# A helical minibinder against a Flammeovirga helix-turn-helix protein

Target, a helix-turn-helix domain-containing protein from Flammeovirga, or possibly one domain of it: MLNNNLQKIEVIINGTKMIIEDQEKIQSITDIILSDTISEKASVLITSQQAADLLGMSRPTLVKLSDNGKIPFTKNGNRRMYYEKDIRAYQLKREQGAKNIGSLVDLSEDLNLEL

Starting binder, 91 residues: SQADLFIAIAKKKGKKNIKLVEKIAKFLDNNMDNIFEYVDDIIDELIDKYKGSKKMVKFLKKLRKKLIKFLDKKKKKFMKVLFKLLFGDDQ

Co-folded model of the target and the binder:
């Protein structure tokens, strides 16, 4: 039988591990990964100005967030350098904050509380 | 987690409102801190943007104080409702 020719890929999506053994699915996932520049971009180190531009804030504000421990960074000499993935993680956390205000309003209305 | 404790109490007491208890308890545990942090971050950004105006900076610091007080008040109201669901007239 040809089961010995099957390849297995372990994929983690939102913290859930999946094992995929279907060759057509493996090829499709492989093609997405190989063509997905987002993964390569997420590993790129960028400057504080580039990070600030991505977040839509001034560089001094970004540096203040970093120095307060809110955004991870590394130093290359005297320069703060950032992984783009960490900037995206902060952006998502920020977007979740805005969404959570909406959820606060929704919960208050569900409980028939005055704002 | 505090939420897990409150859910366990509701289950042990046979409360029929367990879903609502879970919703409120998890929101208090997980979402409220994120909202407080979001408000602080936004106000800090605005203070930095308008740092050339002492009057604007003073206003923004006052606004932060009011917003934090509002959020604390809402958190207390959610906690009050949660206590009512857990320990209220379902005896």
């Amino acid at each position: 039988m040809l089961n010995n020719n099957l390849q297995k890929i372990e994929v983690i999506i939102n913290g859930t591990k999946m094992i995929i053994e279907d060759q057509e699915k493996i090829q499709s996932i492989t093609d997405i990964i190989l063509s997905d520049t987002i993964s390569e971009k997420a590993s790129v180190l960028i400057t504080s100005q580039q990070a600030a531009d991505l977040l839509g804030m001034s560089r001094p504000t970004l540096v203040k967030l970093s120095d307060n421990g809110k955004i991870p960074f590394t130093k290359n000499g005297n320069r703060r350098m950032y992984y783009e993935k960490d900037i995206r993680a902060y952006q998502l956390k920020r977007e979740q904050g805005a969404k959570n205000i909406g959820s606060l309003v929704d919960l208050s209305e569900d409980l028939n509380l005055e704002l | 987690s505090q939420a897990d404790l409150f859910i366990a109490i509701a289950k042990k007491k046979g409360k029929k409102n367990i879903k609502l208890v879970e919703k409120i308890a998890k929101f208090l545990d997980n979402n409220m801190d994120n909202i407080f942090e979001y408000v602080d971050d936004i106000i800090d950004e605005l203070i930095d943007k308008y740092k050339g105006s002492k009057k604007m900076v003073k206003f923004l610091k006052k606004l932060r104080k009011k917003l934090i007080k509002f959020l604390d008040k809402k958190k207390k109201k959610f906690m009050k409702v949660l206590f009512k669901l857990l320990f209220g007239d379902d005896q």

The site is largely helical. At one end the target presents a nonpolar surface made of I101, L104, L107, L111 and the loop residue L113, which the binder meets with its second and third helices. The second helix continues across a more polar region, past the target's N100, K93, R94, Y90 and K70, to S58 and T61.

All structures and changes in binding described here are predictions, and none comes from measurement. Each mutant is compared with the baseline, the best design up to that point.

## D48N

Binder D48, on the second helix, hydrogen-bonds to the target's S58 and T61. D48N keeps its size but removes its charge.

The modelled interface is essentially unchanged, and the mutation is not kept. Asparagine retains the bond to T61 and loses the one to S58, which suggests that neither that bond nor the charge matters much.

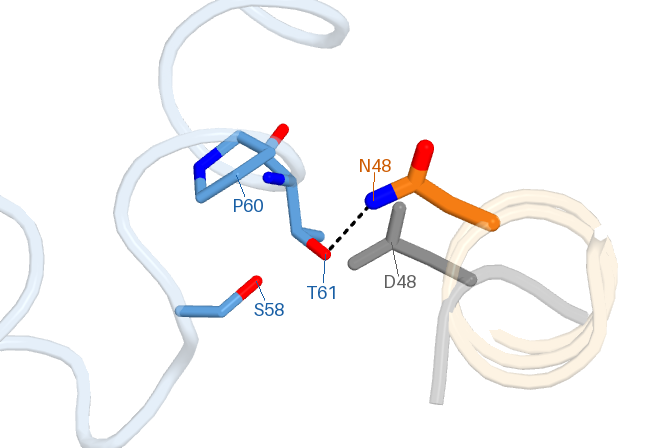
D48N beside target S58, P60 and T61, with the old side chain in gray, the new one in orange and target residues in blue. These views use one predicted model apiece and draw its polar contacts as dashes; only those that persist from model to model count as bonds in the text.

## K74E/F78Y

Both positions lie on the binder's third helix. K74 touches the target's L104 and hydrogen-bonds to S108 and the backbone of E114, while F78 rests among target L104, L107, S108, L111 and L113.

The pair is predicted to destabilize the complex severely. The binder cannot be placed reliably, so there are no new contacts to inspect. A hydroxyl among leucines and a reversed charge near the target's acidic tail are both plausible liabilities, but this mutant cannot separate them.

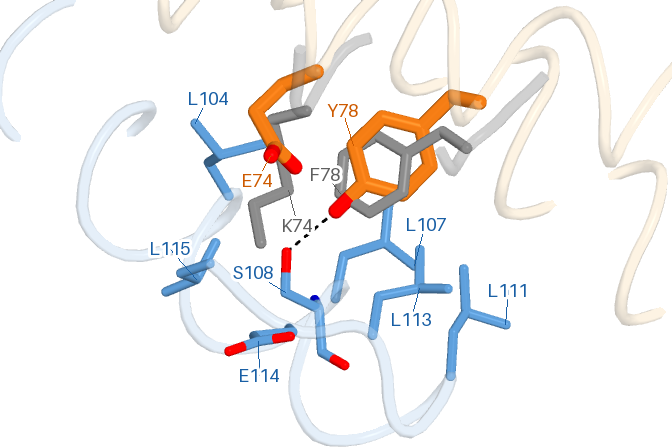
K74E/F78Y with target L104, L107, S108, L111, L113 and E114.

## F27M

F27, on the binder's second helix, lies against the target's S103, L104 and L107. Methionine replaces its rigid ring with a flexible nonpolar chain.

The modelled interface improves, and F27M enters the baseline. M27 touches the same residues while its neighbours adjust. Binder I24 gains contact with target L107, and binder K74 trades target L104 for L115. Binder K23 leaves target L107, and binder N31 loses its hydrogen bond to target N100. The more pliable side chain may let the helices settle together better.

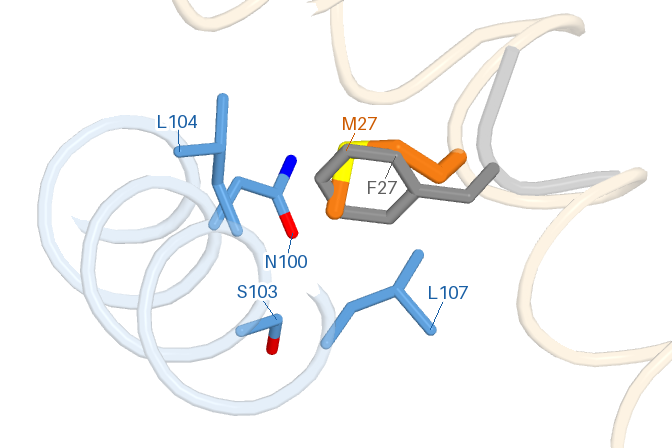
F27M with target N100, S103, L104 and L107.

## E37D

Binder E37 touches the target's K70 and forms a salt bridge with K93. E37D shortens the side chain by a methylene group.

No appreciable change in binding is predicted, and the baseline stands. D37 gives up K70 but lies against K93 and keeps the salt bridge. A long, flexible lysine can probably accommodate either acid.

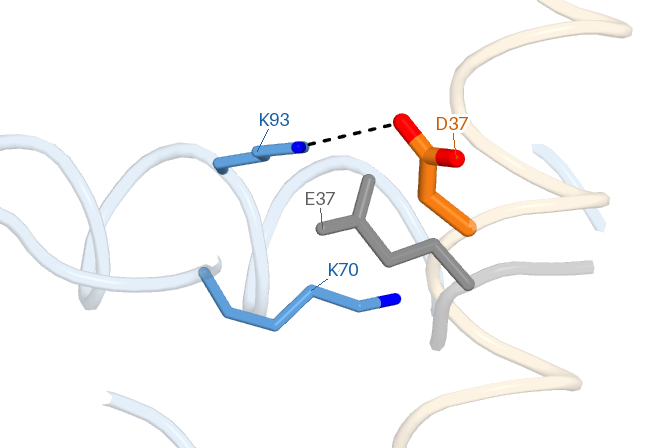
E37D with target K70 and K93.

## D48N on the F27M baseline

Binder D48 still hydrogen-bonds to target S58 and T61 when asparagine is tried in this newer background.

Again the modelled interface holds level, and D48 stays. This time N48 only grazes target P60 and T61, while binder K77 picks up contact with target L113. The aspartate's hydrogen bonds appear dispensable, perhaps because water readily replaces them at the edge of the site.

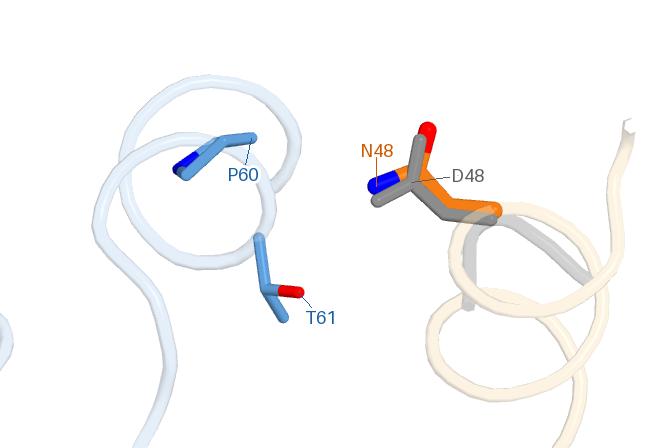
D48N with target P60 and T61, the old binder superimposed on the new pose.

## M32R/E45D

On the binder's second helix, M32 touches target L104, and E45 lies against target T61 while forming a salt bridge with R94.

The modelled interface deteriorates sharply, to the point that no dependable arrangement of the two chains emerges. Arginine brings a charge to a nonpolar contact, and aspartate may be too short to reach R94. Either or both could be responsible.

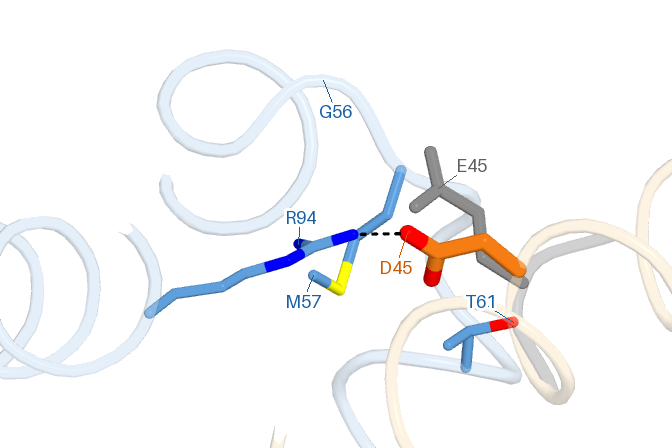
The E45D site of M32R/E45D, with target G56, M57, T61 and R94.

## E37S/D41M

This mutant removes two acids a helical turn apart. Binder E37 touches target K70 and pairs with K93. Binder D41 pairs with target K70 and both touches and hydrogen-bonds to Y90.

A large destabilization is predicted. S37 finds no lasting partner, and M41 lies against target Y90 and R94 without polar bonds. Binder N34 also loses its hydrogen bonds to target N100 and the backbone of K93 and G97. Nonpolar contact seems a poor substitute for this network, though neither mutation is tested alone.

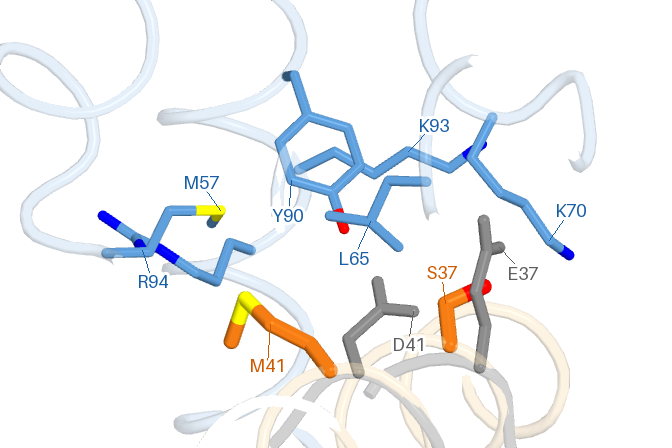
E37S/D41M with target M57, L65, K70, Y90, K93 and R94.

## F78W

Binder F78 sits among the target's L104, L107, S108, L111 and L113. Tryptophan offers a larger aromatic surface.

The mutation is predicted to destabilize the complex greatly, and the binder's position becomes uncertain. The likeliest explanation is steric: the space between these leucines accepts a phenyl ring but may have no room for an indole.

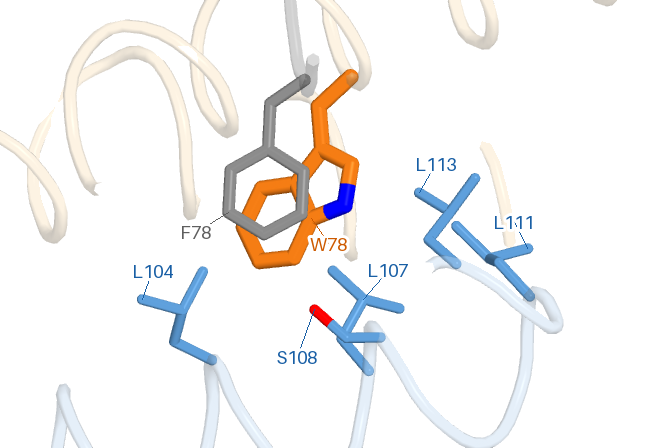
F78W with target L104, L107, S108, L111 and L113.

## D44T

D44, on the binder's second helix, makes no persistent contact with the target. Threonine removes its charge and supplies a methyl group.

This change is predicted to stabilize the complex, and it joins F27M in the baseline. T44 nestles against target K64 and L65. Nearby, binder D40 gains a salt bridge to target K70 and binder D48 settles against target P60 and T61, although binder F78 loses touch with target S108. Threonine probably suits the leucine and the lysine's hydrocarbon stem better than a carboxylate does.

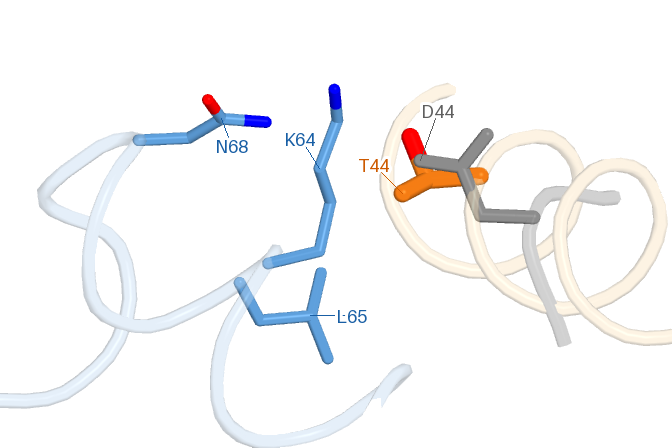
D44T with target K64, L65 and N68.

## E37D/D48Q

In the new baseline, binder E37 pairs with target K93. Binder D48 hydrogen-bonds to target S58 and T61 and touches P60 and T61.

The modelled interface improves, and both mutations are carried forward. D37 now bridges to both target K70 and K93, while Q48 exchanges the hydrogen bonds for close contact with target T61 and K64. E37D made no difference alone, but that was before D44T, so the gain could come from the added salt bridge, from glutamine's longer reach or from both.

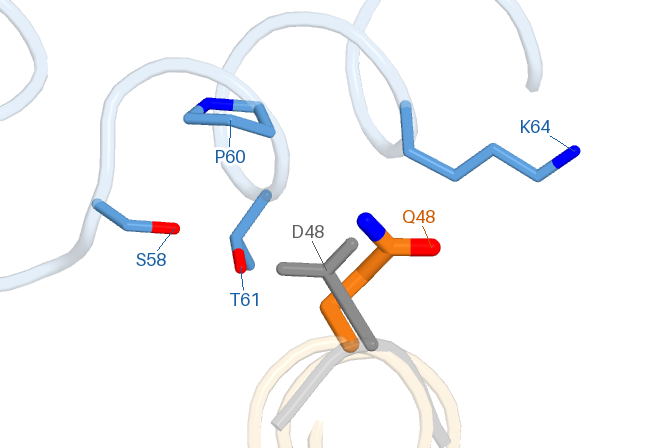
The D48Q site of E37D/D48Q, with target S58, P60, T61 and K64.

## I35V/D41Y

Binder I35 rests against target N100, I101 and L104. Binder D41 touches target L65, K70 and Y90, with a salt bridge to K70 and a hydrogen bond to Y90.

Here the modelled interface deteriorates badly. V35 no longer reaches L104, and Y41 lies instead against target M57 and R94, hydrogen-bonding to the latter. Binder T44 and E45 gain contacts in the target's M57 to T61 stretch, but binder N34 loses its hydrogen bonds. The helix may have shifted, whether from the smaller valine, the bulky tyrosine or the two together.

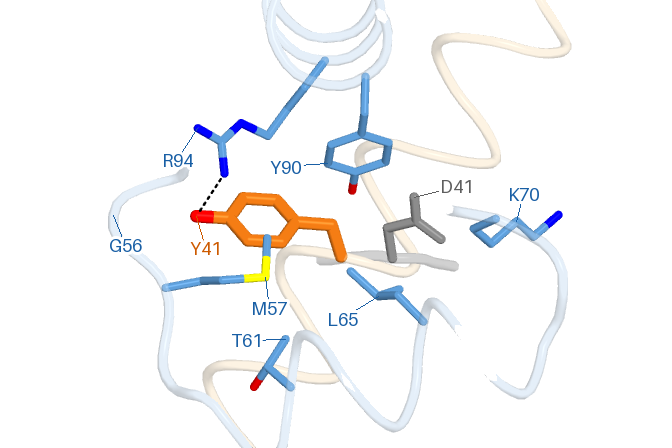
The D41Y site of I35V/D41Y, with target G56, M57, T61, L65, K70, Y90 and R94.

## K74W

Binder K74 touches target L104 and hydrogen-bonds to the backbone of E114. The mutation puts a large, uncharged ring system in its place.

Predicted binding stays about where it was, so lysine remains. W74 spreads over target S108, L113, E114 and L115. Contact with this terminal loop may simply offset the interactions lost, and a positive charge does not appear essential here.

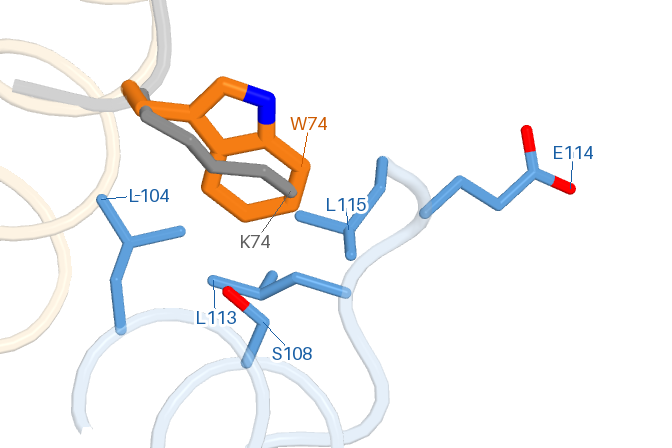
K74W with target L104, S108, L113, E114 and L115.

## I35A

Alanine cuts binder I35, which touches target N100, I101 and L104, back to a methyl group.

The modelled interface deteriorates. A35 reaches only I101, and binder N34 again loses its hydrogen bonds. New contacts from binder N31, K74 and K77 to target N100, S108 and E114, respectively, do not make up the difference. Isoleucine's bulk probably both covers nonpolar surface and holds the neighbouring N34 in position.

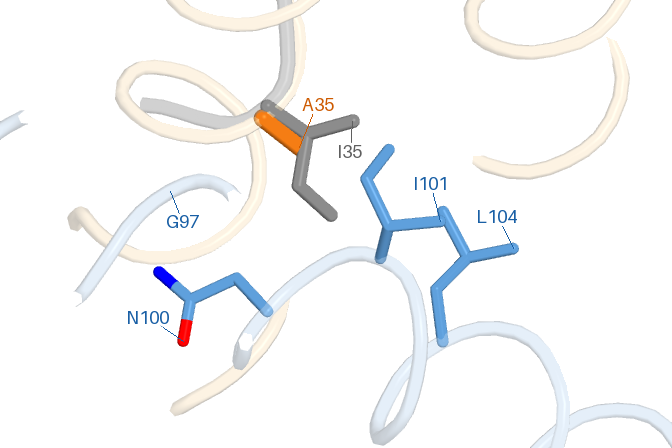
I35A with target G97, N100, I101 and L104.

## K77F

K77, on the binder's third helix, lies against target L113. Phenylalanine makes the position fully nonpolar.

The predicted effect is neutral, and the mutation is set aside. F77 touches target L111 instead, while binder M32, F70 and K74 lose their respective contacts with target L104, L115 and the E114 backbone. The ring seems to redistribute contact without a net benefit.

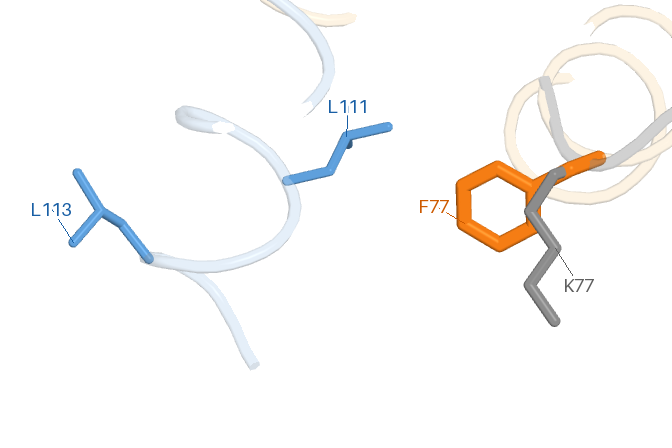
K77F with target L111 and L113.

## I24S/I35N

Two binder isoleucines become polar: I24, which touches target L107 and L111, and I35, which touches target N100, I101 and L104.

Together the mutations are predicted to destabilize the complex drastically, and no trustworthy binding geometry is found. Serine and asparagine are costly to strip of water and would cover the leucines poorly. That reading agrees with I35A, although each mutation's share is unknown.

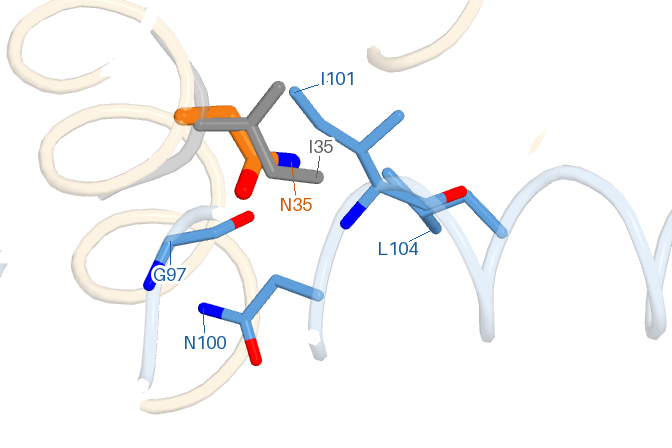
The I35N site of I24S/I35N, with target G97, N100, I101 and L104.

## F78L

Binder F78 now contacts target L104, L107, L111 and L113. Leucine is smaller and still nonpolar.

The modelled interface fares about equally well, and phenylalanine is retained. L78 keeps only L107 and L113, so the contacts alone do not explain the tolerance. Taken with F78W, the result suggests that this position needs no aromatic ring and accepts a modest loss of volume more readily than a gain.

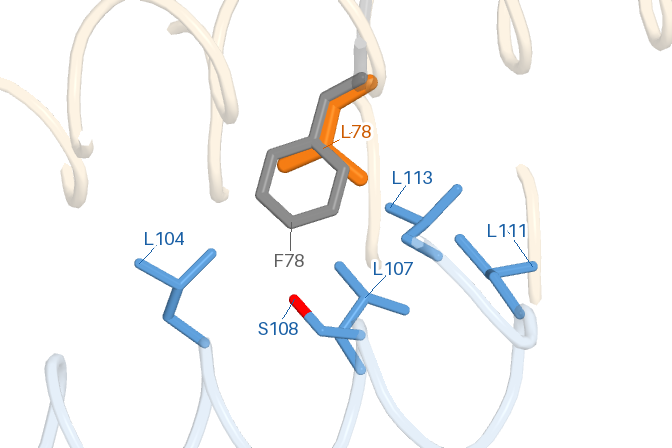
F78L with target L104, L107, S108, L111 and L113.

## Y38K

Y38, on the binder's second helix, lies across target R94, G97, A98 and I101. Lysine replaces the flat ring with a positively charged chain.

A severe destabilization is predicted, and the model no longer settles on a credible complex. The target's small G97 and A98 leave a shallow surface well suited to a ring. Lysine probably covers it poorly and may also be repelled by R94.

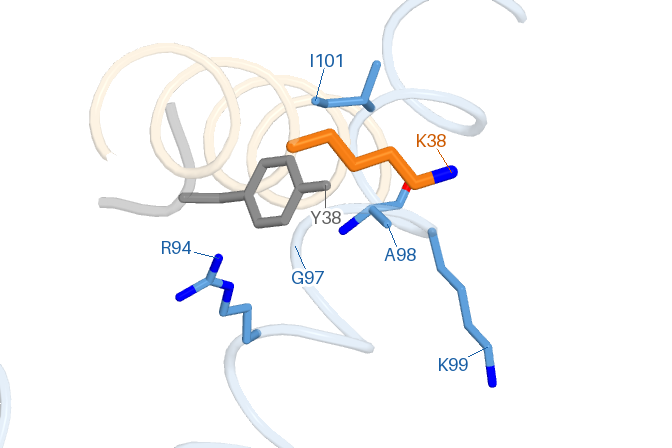
Y38K superimposed on the earlier design's pose, with target R94, G97, A98, K99 and I101.

## E45D/K74E

Binder E45 touches target T61 and pairs with R94. Binder K74 touches target L104 and hydrogen-bonds to the E114 backbone.

The modelled interface deteriorates steeply. D45 hydrogen-bonds to T61 but loses the salt bridge, and E74 merely brushes target L104 and S108. Binder M32, D41 and T44 also lose close contact with target L104, Y90 and K64, respectively. Short reach at position 45 and charge repulsion at 74 are both plausible causes. Each mutation appeared in an earlier unfavorable pair, but neither is ever isolated.

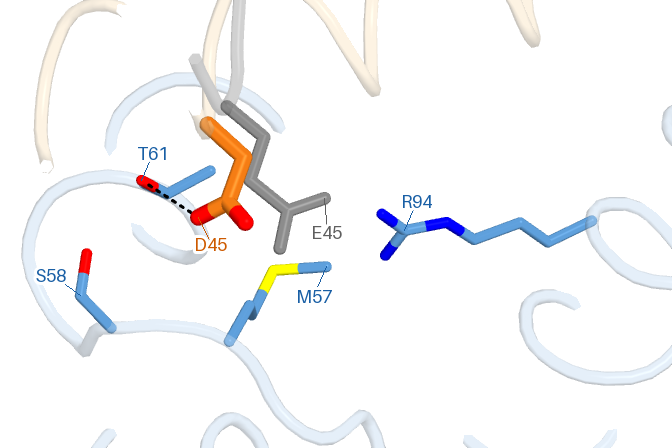
The E45D site of E45D/K74E, with target M57, S58, T61 and R94.

## What the target wants from a binder

The best design overall is F27M/E37D/D44T/D48Q. It is predicted to form a far more stable complex than the starting binder, and its interface is modelled with confidence.

Final sequence: SQADLFIAIAKKKGKKNIKLVEKIAKMLDNNMDNIFDYVDDIITELIQKYKGSKKMVKFLKKLRKKLIKFLDKKKKKFMKVLFKLLFGDDQ

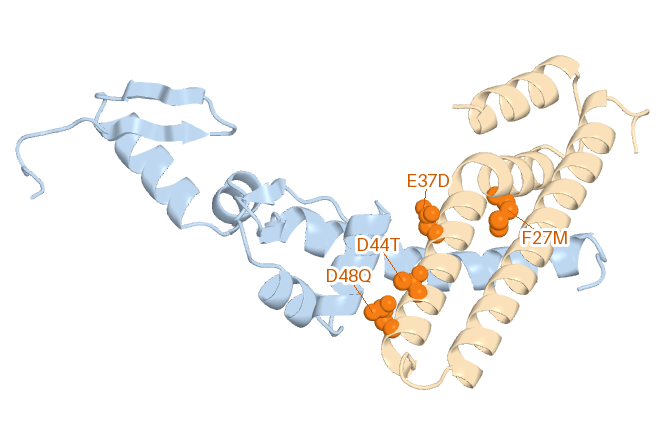
The final complex, with the target in pale blue, the binder in pale orange and the side chains that differ from the start as orange spheres.

The predictions favor closely fitted nonpolar side chains over the target's I101 to L113 stretch, supplied by binder L20, I24, M27, M32, I35, F78 and V81. Methionine is preferred to phenylalanine at binder position 27, isoleucine to alanine at 35, and phenylalanine or leucine to tryptophan at 78. Tyrosine at 38 suits the surface at target G97 and A98, where lysine is best avoided.

In the polar region, the models favor keeping acids at binder positions 37, 41 and 45 to meet target K70, K93 and R94, along with the hydrogen bonds of binder N34. Toward target T61, K64 and L65, they favor threonine at 44 and, in company with D37, glutamine at 48. Binder positions 74 and 77 tolerate aromatic rings without a predicted gain.

The remaining cautions rest on paired mutations and are less certain. The predictions argue against polar or charged residues facing the target's leucines, replacing binder D41 with a bulky uncharged residue, shortening binder E45, and placing an acid at binder position 74.